# Mutating an antibody Fv against a DUF1987 protein

The target is a DUF1987 domain-containing protein from Marinoscillum sp., possibly a single domain of it: MVDFQIEATLNSPLIRLESDAGRILIQGRSTPESSIGIYFPVIEKVKKLFANVPRIDVTISLLYFNTSSSKCLFDLFKELKRLERRGAELSVHWYYEHDDEDMLETGEDYADILDLPFHFHPLIQMDNDSTPIAC

The starting Fv, numbered sequentially along its heavy (H:) and light (L:) chains, with target residues left unprefixed, is: VH: DVQLQESGPSLVKPSQTLSLTCSVTGDSVTSNRWSWIRKFPGNRLEYMGYVNAFGITYYNPSLKSRISITRDTSKNQYYLDLNSVTTEDTATYYCANDRNGYWGQGTLVTVSA VL: DIVLTQSPATLSVTPGNSVSLSCRASQSVEARLHWYQQKSHESPRLLIKFTSKSLSGIPSRFSGSGSGTDFTLSINSVETEDFGMYFCQQRQTRPPTFGGGTKLEIK

Predicted structure:
Amino acid sequence: MVDFQIEATLNSPLIRLESDAGRILIQGRSTPESSIGIYFPVIEKVKKLFANVPRIDVTISLLYFNTSSSKCLFDLFKELKRLERRGAELSVHWYYEHDDEDMLETGEDYADILDLPFHFHPLIQMDNDSTPIAC
Amino acid sequence: DVQLQESGPSLVKPSQTLSLTCSVTGDSVTSNRWSWIRKFPGNRLEYMGYVNAFGITYYNPSLKSRISITRDTSKNQYYLDLNSVTTEDTATYYCANDRNGYWGQGTLVTVSA
Amino acid sequence: DIVLTQSPATLSVTPGNSVSLSCRASQSVEARLHWYQQKSHESPRLLIKFTSKSLSGIPSRFSGSGSGTDFTLSINSVETEDFGMYFCQQRQTRPPTFGGGTKLEIK
């Protein structure tokens, strides 16, 4: 069941919260004019909806985000760290284009600074805008 | 166009603090990870550390007690302080965003009595 | 720290010939191995990221290959502007580390 969702736009990500399943999804691009306007409500919802969730799986699949979004994501991860310290089992799945070293290293910085269990997943490209072939 | 330029003294006495400035143009010092890297005589490169977009730093453990990297967002600059230098700190110092291939021209700093 | 060993230390080559430069890591760096060129009195120039991804504007005669602990930079038909130092860098494990370099010089 989806408790809360913000639809993606050209400049802002899809954000989906599913507390029954323990899932948080942030996907797309994050260059909004007001990062606080998007992320603050999300952080407040996470505090309330995930307070007693025993296992939290977070998927971050951002092709790009600006500095203000980066600061808001850091605040979200601080809240997730607080939940982990209270007993939640946390996993963060960080997706990045396989040649996007900036995106990879930003995720590594968050993981190190906050001591969070990140799992890094390179996205494989066959060519520009192609769907990867599973075989 | 991202450009980086080092500035500071070319001669420092042993036991003093080496202080360098990197001026960044074409990008914000708050938008990226900015590094200091040095090249010793004999072509050995050493990654010294960085400051990230949040202002949070990483230091090479070999330098941890001696190094400080800071920034000034109003001047769009970031800084290296290396304390208690010896002649073994003689090197060409680069400011860089090495991940994206942006490097300053380098500044030779000689540590000599 | 991850040690990167570059070989040979010096390569003498006649322009028009092809060369291969080796970089070996003391432990796996997966594909996170990068190549730089540095000519006299210049800053390092990033040629290749992630083992084999050429940066925009890098001549096609430069290519990278390898994985894990064994990496190669290949220069097909060396040109006179290619002479200088070549360094590998890993960014898999902090601190990032560099190899000792290979000097490419005219024969």
């Amino acid at each position: 069941m989806v408790d809360f969702q913000i639809e993606a736009t050209l400049n802002s990500p899809l954000i989906r919260l599913e507390s029954d399943a323990g899932r948080i999804l942030i996907q797309g691009r994050s260059t909004p004019e007001s990062s606080i306007g998007i992320y603050f409500p999300v952080i407040e919802k996470v505090k309330k909806l995930f307070a007693n969730v025993p296992r939290i799986d977070v998927t971050i699949s951002l092709l790009y985000f600006n500095t203000s979004s980066s600061k808001c994501l850091f605040d979200l991860f601080k809240e997730l760290k607080r939940l982990e310290r209270r007993g939640a089992e946390l996993s963060v799945h960080w997706y990045y284009e396989h040649d996007d070293e900036d995106m990879l290293e930003t995720g590594e910085d968050y993981a190190d600074i906050l001591d969070l269990p990140f799992h890094f997943h390179p996205l494989i490209q066959m060519d520009n805008d192609s769907t990867p072939i599973a075989c | 166009d991202v450009q980086l330029q080092e500035s500071g003294p070319s001669l420092v006495k042993p036991s003093q603090t080496l202080s360098l400035t990197c001026s960044v143009t074409g990008d914000s010092v708050t938008s990226n990870r900015w590094s200091w890297i040095r090249k010793f005589p004999g072509n050995r490169l050493e990654y010294m550390g960085y400051v990230n977009a949040f202002g949070i730093t990483y230091y090479n453990p070999s330098l941890k007690s001696r190094i400080s990297i800071t920034r000034d967002t109003s001047k769009n600059q970031y800084y290296l302080d290396l304390n208690s230098v010896t002649t073994e700190d003689t090197a060409t110092y680069y400011c860089a965003n090495d991940r994206n291939g942006y490097w300053g021209q380098g500044t030779l700093v000689t540590v000599s009595a | 720290d991850i040690v990167l060993t570059q070989s040979p230390a010096t390569l003498s080559v006649t322009p028009g010939n092809s060369v291969s430069l080796s970089c070996r890591a003391s432990q796996s760096v997966e594909a996170r191995l990068h190549w730089y060129q540095q000519k006299s009195h210049e800053s390092p120039r990033l040629l290749i990221k992630f083992t084999s991804k050429s940066l925009s504007g890098i001549p096609s005669r430069f290519s990278g290959s390898g994985s894990g602990t064994d990496f190669t930079l290949s220069i097909n038909s060396v040109e006179t502007e290619d002479f200088g130092m070549y360094f590998c860098q890993q960014r898999q494990t902090r601190p990032p580390t560099f190899g000792g370099g290979t000097k490419l010089e005219i024969k």

All structures and binding effects described here come from computational prediction, not from laboratory measurement.

Round 1. With H:T30L + L:R91H, the Fv is predicted to bind about as well as before. In the starting design, the backbone of H:Thr30 in CDR-H1 hydrogen-bonds to Thr67, and L:Arg91 in CDR-L3 forms salt bridges with Glu101 and Glu105. Leucine could keep a backbone bond, whereas a mostly neutral histidine would normally be a poorer partner for glutamates. The variant cannot be placed reliably on the target, so contacts do not explain the unchanged result. The starting design remains the running best.

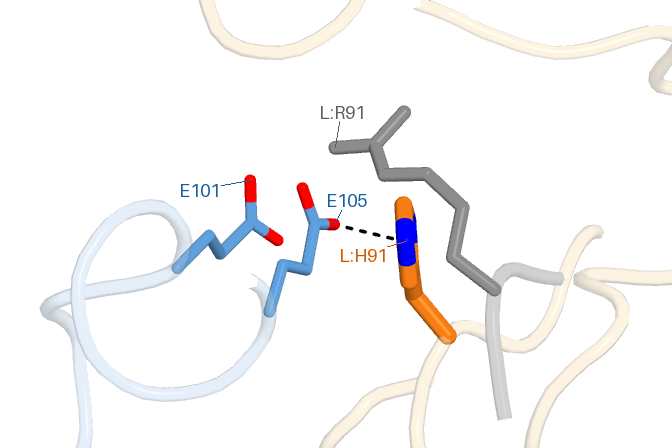
L:R91H near Glu101 and Glu105, with the old side chain in gray, the new one in orange and target residues in blue. Each close-up shows one of several predicted models, with close polar atoms joined by dashes; the description keeps to bonds found in a majority of the models.

Round 2. H:F54L is predicted to bind better. H:Phe54 in CDR-H2 rests against Ser70, Lys71 and Tyr110, and leucine keeps the same neighbors. Elsewhere, H:Tyr50 comes to lie against Asp109, and L:Arg94 gains a salt bridge to that aspartate. The smaller, still hydrophobic side chain may let the Fv settle more closely against the acidic helix. H:Leu54 is carried forward.

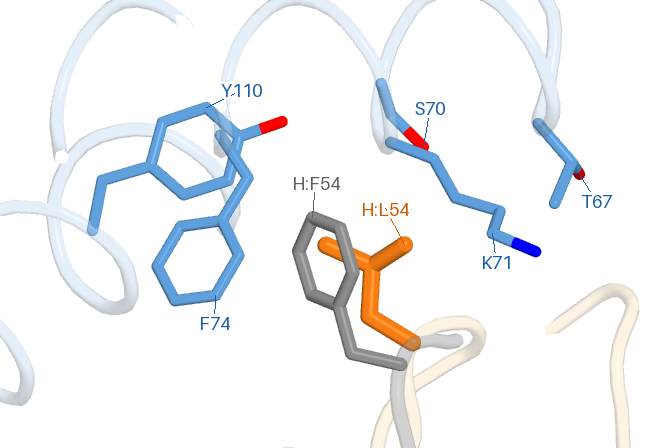
H:F54L among Thr67, Ser70, Lys71, Phe74 and Tyr110.

Round 3. The pair H:R99Y + L:F50R is predicted to bind more weakly. In the running best, H:Arg99 of CDR-H3 lies along Glu101, Asp102 and Glu105, forming salt bridges with the latter two, while L:Phe50 of CDR-L2 contacts Asp99 and Glu101. The variant's position on the target is uncertain. Tyrosine cannot supply the lost charge, and an arginine on another loop may be no substitute, but either mutation could be responsible. Neither is kept.

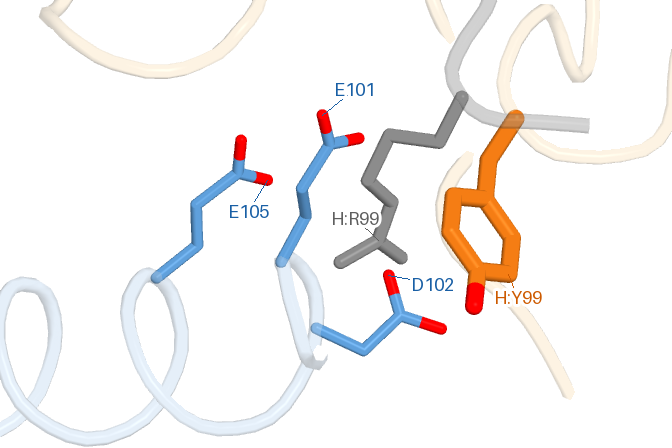
H:R99Y beside Glu101, Asp102 and Glu105.

Round 4. H:Y50I + L:A31L gives an Fv that is predicted to bind more tightly. H:Tyr50 in CDR-H2 touches Asp109 and hydrogen-bonds to it, whereas isoleucine makes no lasting contact with the target. Neither alanine nor leucine does so at L:31 in CDR-L1. The gains appear elsewhere: H:Asn52 moves against Asp109, and L:Arg94 adds a salt bridge to Glu108. Meanwhile, H:Arg33 loses its hydrogen bond to the Glu105 backbone, and H:Leu54 leaves Tyr110. The benefit seems indirect and cannot be assigned to either mutation alone. Both enter the running best.

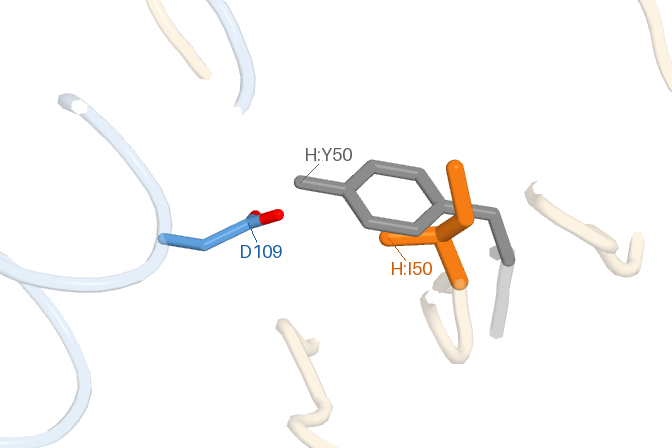
H:Y50I next to Asp109.

Round 5. After L:R94K, the design is predicted to bind far worse. L:Arg94 in CDR-L3 lies against Glu108, hydrogen-bonds to its backbone and forms salt bridges with Glu108, Asp109 and Asp112. No dependable complex emerges with lysine. Since the positive charge is preserved, the likely difference is arginine's broad guanidinium group, which donates hydrogen bonds in several directions and can span neighboring carboxylates. The arginine stays.

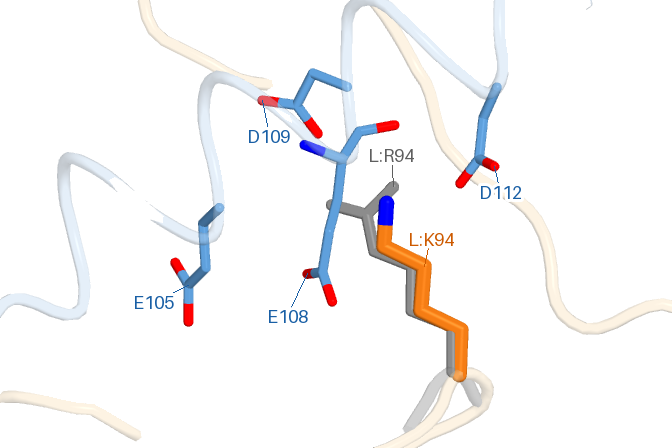
L:R94K, laid onto the earlier design's pose, with Glu105, Glu108, Asp109 and Asp112.

Round 6. The variant H:T57D + H:Y58S is predicted to bind much more weakly. At this end of CDR-H2, H:Thr57 only grazes Ile113, and H:Tyr58 leans on Asp112. The variant has no clear binding position. Serine gives up the surface of the aromatic ring, and aspartate brings negative charge toward an already acidic helix. Either could contribute, and both are discarded.

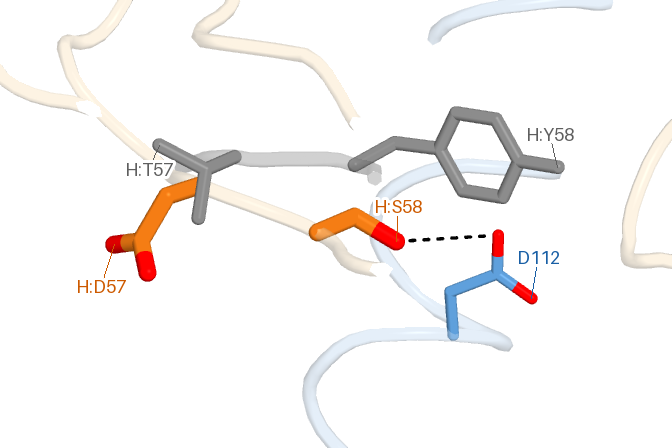
H:T57D + H:Y58S near Asp112.

Round 7. L:Q92N is predicted to leave binding essentially unchanged. L:Gln92 in CDR-L3 only brushes Glu108, and asparagine does the same. Shortening an amide side chain apparently matters little when it is so lightly engaged. The running best retains glutamine.

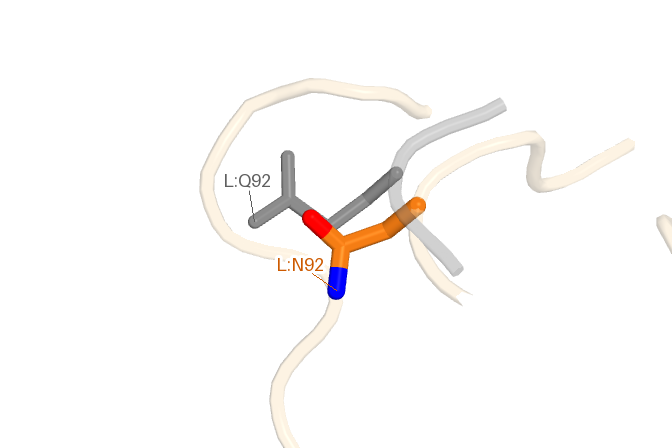
L:Q92N, with no target residue close enough to be drawn.

Round 8. H:L54F, which restores the original residue, is predicted to bind far worse. H:Leu54 now sits against Ser70 and Lys71, and with phenylalanine the complex is no longer modelled with confidence. The direction agrees with round 2, suggesting that in this pose a compact aliphatic side chain fits better than a rigid ring. The larger effect here may reflect the mutations adopted in round 4. Leucine is retained.

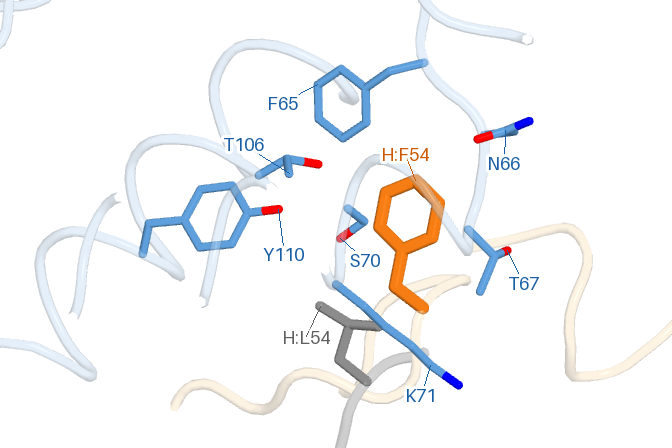
H:L54F, surrounded by residues including Thr67, Ser70, Lys71 and Tyr110.

Round 9. With L:R94S, the Fv is predicted to bind much more weakly. Serine has neither the reach nor the charge to reproduce the salt bridges from L:Arg94 to Glu108, Asp109 and Asp112, and the variant's placement is unreliable. Taken with the lysine result, this suggests that the site needs arginine's shape and hydrogen bonding as well as its charge. The running best is unchanged.

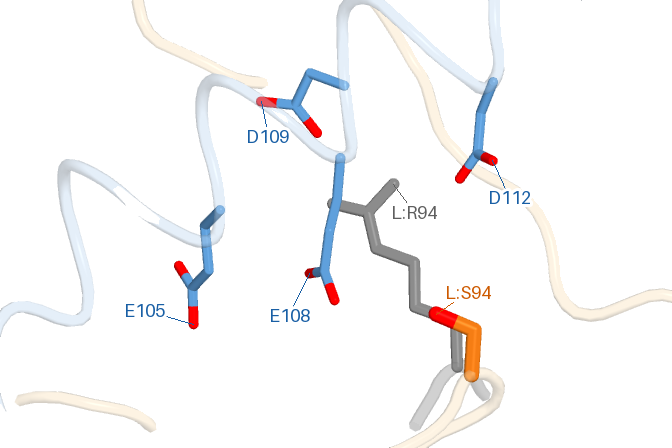
L:R94S, laid onto the earlier design's pose, facing Glu105, Glu108, Asp109 and Asp112.

Round 10. H:R33G is predicted to bind far worse. H:Arg33 in CDR-H1 runs along Glu105, forms salt bridges with Glu105 and Asp109, and hydrogen-bonds to Thr106. Glycine removes the whole side chain and may also loosen the loop, and no well-defined complex results. The arginine probably serves as an anchor linking successive turns of the target helix, and it is kept.

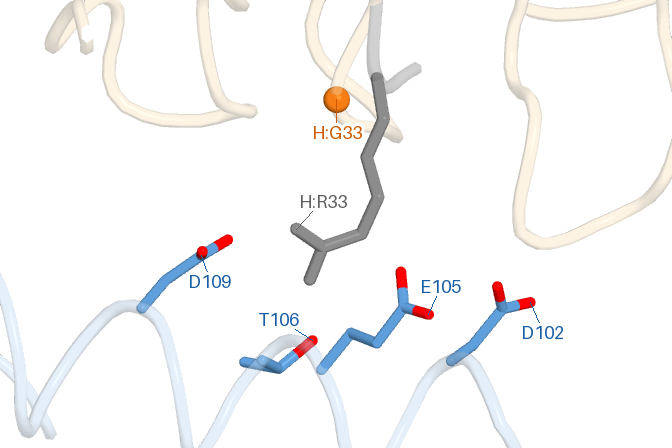
H:R33G opposite Asp102, Glu105, Thr106 and Asp109.

Round 11. The mutant L:R91I is predicted to bind much more weakly. It replaces the arginine that pairs with Glu101 and Glu105 by a branched hydrocarbon, and its position on the target is unresolved. Isoleucine may leave these carboxylates without a polar partner. Histidine, which can still hydrogen-bond, brought no clear loss in round 1, although that was in an earlier design and alongside another mutation. L:Arg91 stays.

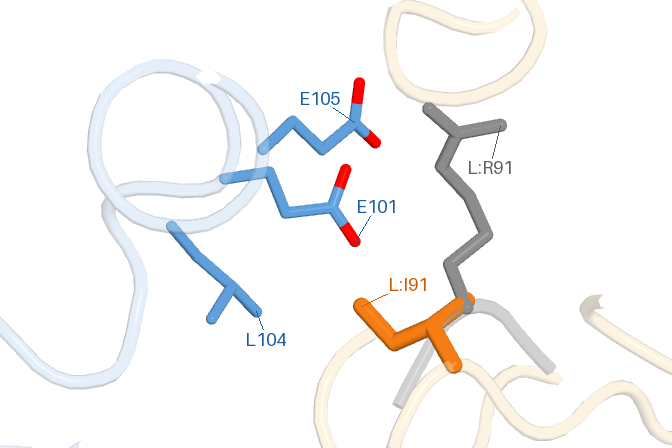
L:R91I beside Glu101, Leu104 and Glu105.

Round 12. Together, H:R33H + H:R99M are predicted to bind far worse. The two arginines converge on Glu105, with H:Arg33 also pairing with Asp109 and H:Arg99 with Asp102. Histidine is shorter and mostly uncharged, while methionine offers length without charge. The variant cannot be positioned with any certainty. Lost charge pairing is a plausible cause, though the share of each mutation is unknown. Neither is adopted.

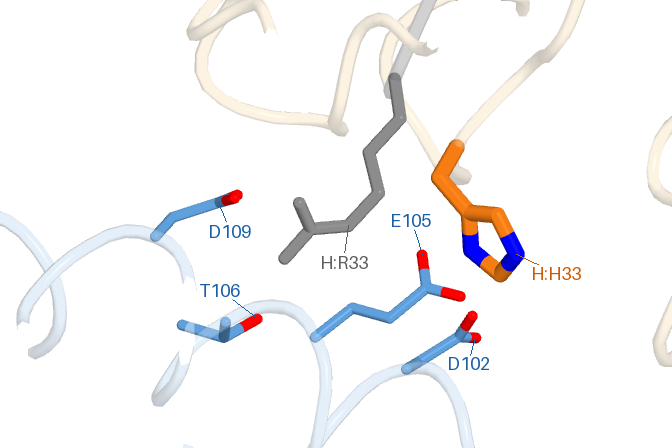
H:R33H with Asp102, Glu105, Thr106 and Asp109.

Round 13. L:R32Q is predicted to bind far more tightly. In the running best, L:Arg32 of CDR-L1 contacts Tyr96 and Leu104 and hydrogen-bonds to Tyr96 and the His98 backbone, but by this stage it forms no salt bridge. Glutamine keeps the backbone bond and nestles against His98 and Pro122, and the Fv shifts on the target. L:Glu30 now meets Pro122, L:Leu31 meets His98, and H:Arg33 gains a salt bridge to Glu108. In exchange, H:Leu54 leaves Ser70 and Lys71, and H:Asn52 lies less closely against Asp109. A shorter, neutral hydrogen-bonding group probably suits this less acidic patch and lets CDR-L1 approach it. The variant becomes the running best.

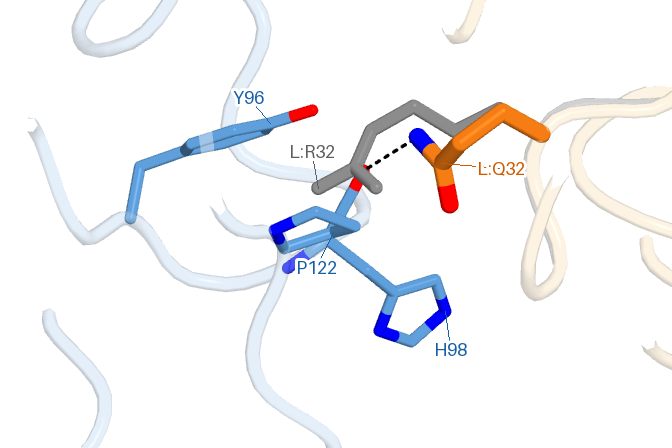
L:R32Q with Tyr96, His98 and Pro122, the old binder laid onto the new pose.

Round 14. The combination H:N52L + L:F50W is predicted to bind much worse. H:Asn52 in CDR-H2 hydrogen-bonds to Asp109, and L:Phe50 lies across His98, Asp99 and Glu101. The variant yields no trustworthy pose. A leucine side chain cannot make the hydrogen bond, and tryptophan may crowd the target loop, but the two effects cannot be separated. Both mutations are dropped.

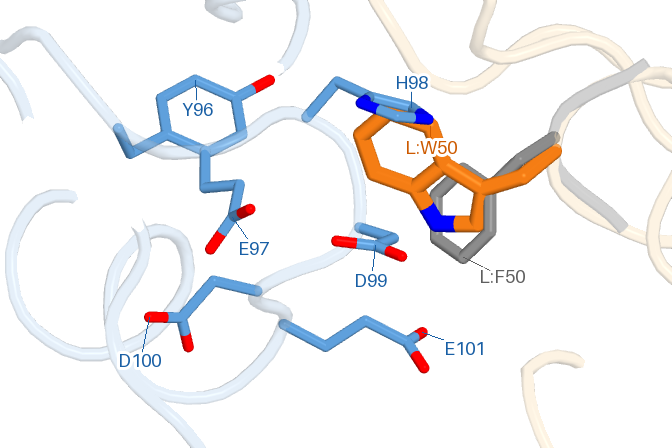
L:F50W, laid onto the earlier design's pose, near Tyr96, His98, Asp99 and Glu101.

Round 15. H:I50F + H:D98T is predicted to bind better. H:Ile50 has no persistent target contact, and phenylalanine only just reaches Asp112. At H:98 in CDR-H3, neither aspartate nor threonine engages the target steadily. Elsewhere, H:Arg33 settles against Glu108, L:Arg91 against Leu104, and L:Gln32 hydrogen-bonds to Tyr96 while losing some contact with His98. The ring may support neighboring side chains, and removing a negative charge may suit the acidic target, but neither effect is isolated. Both mutations are kept.

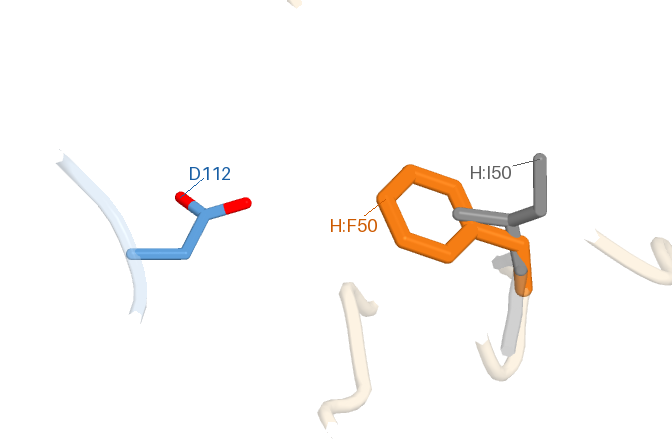
H:I50F near Asp112.

The design from round 15 is the best overall. It differs from the start by H:Y50F + H:F54L + H:D98T + L:A31L + L:R32Q, has a confidently modelled interface and is predicted to bind far better than the starting Fv.

Its sequence is: VH: DVQLQESGPSLVKPSQTLSLTCSVTGDSVTSNRWSWIRKFPGNRLEYMGFVNALGITYYNPSLKSRISITRDTSKNQYYLDLNSVTTEDTATYYCANTRNGYWGQGTLVTVSA VL: DIVLTQSPATLSVTPGNSVSLSCRASQSVELQLHWYQQKSHESPRLLIKFTSKSLSGIPSRFSGSGSGTDFTLSINSVETEDFGMYFCQQRQTRPPTFGGGTKLEIK

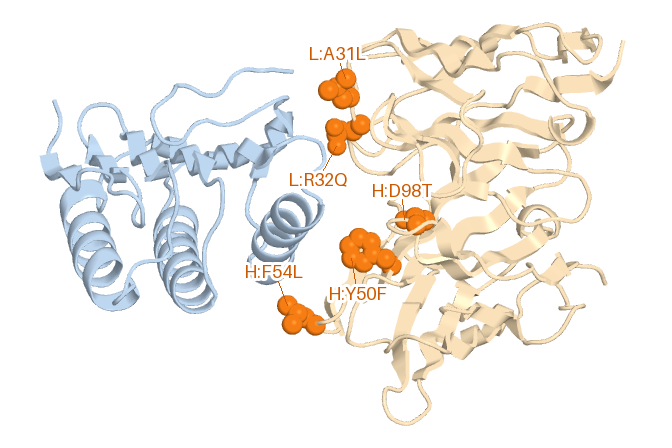
The whole final complex, with the target in pale blue, the binder in pale orange and side chains that differ from the start as orange spheres.

Against this target, the predictions favor a set of arginines facing the acidic helix from Glu101 to Asp112. In the final design, H:Arg33 pairs with Glu105, Glu108 and Asp109, H:Arg99 with Asp102 and Glu105, L:Arg91 with Glu108, and L:Arg94 with Glu108 and Asp112. Single mutations support the importance of H:33, L:91 and L:94, while H:99 is tested only in pairs. L:Lys49 and L:Lys53 extend the charge pairing to Glu101 and Asp99, and H:Asn52 hydrogen-bonds to Asp109.

Beside the helix, the predictions favor neutral side chains of moderate size. L:Gln32 hydrogen-bonds to Tyr96 and the His98 backbone, and L:Gln92 to the Phe120 backbone, with both resting on Pro122. Nonpolar contact comes from L:Leu31 at His98 and Cys135, L:Phe50 across His98, Asp99 and Glu101, and H:Ile56 at Asp112 and Ile113. Leucine is preferred to phenylalanine at H:54, although that evidence predates the shift in pose.

The modelled results argue against stripping arginines from the helix-facing positions, using lysine at L:94, or keeping arginine at L:32. More tentatively, because the mutations come in pairs, they also discourage aspartate at H:57 with serine at H:58, and leucine at H:52 with tryptophan at L:50.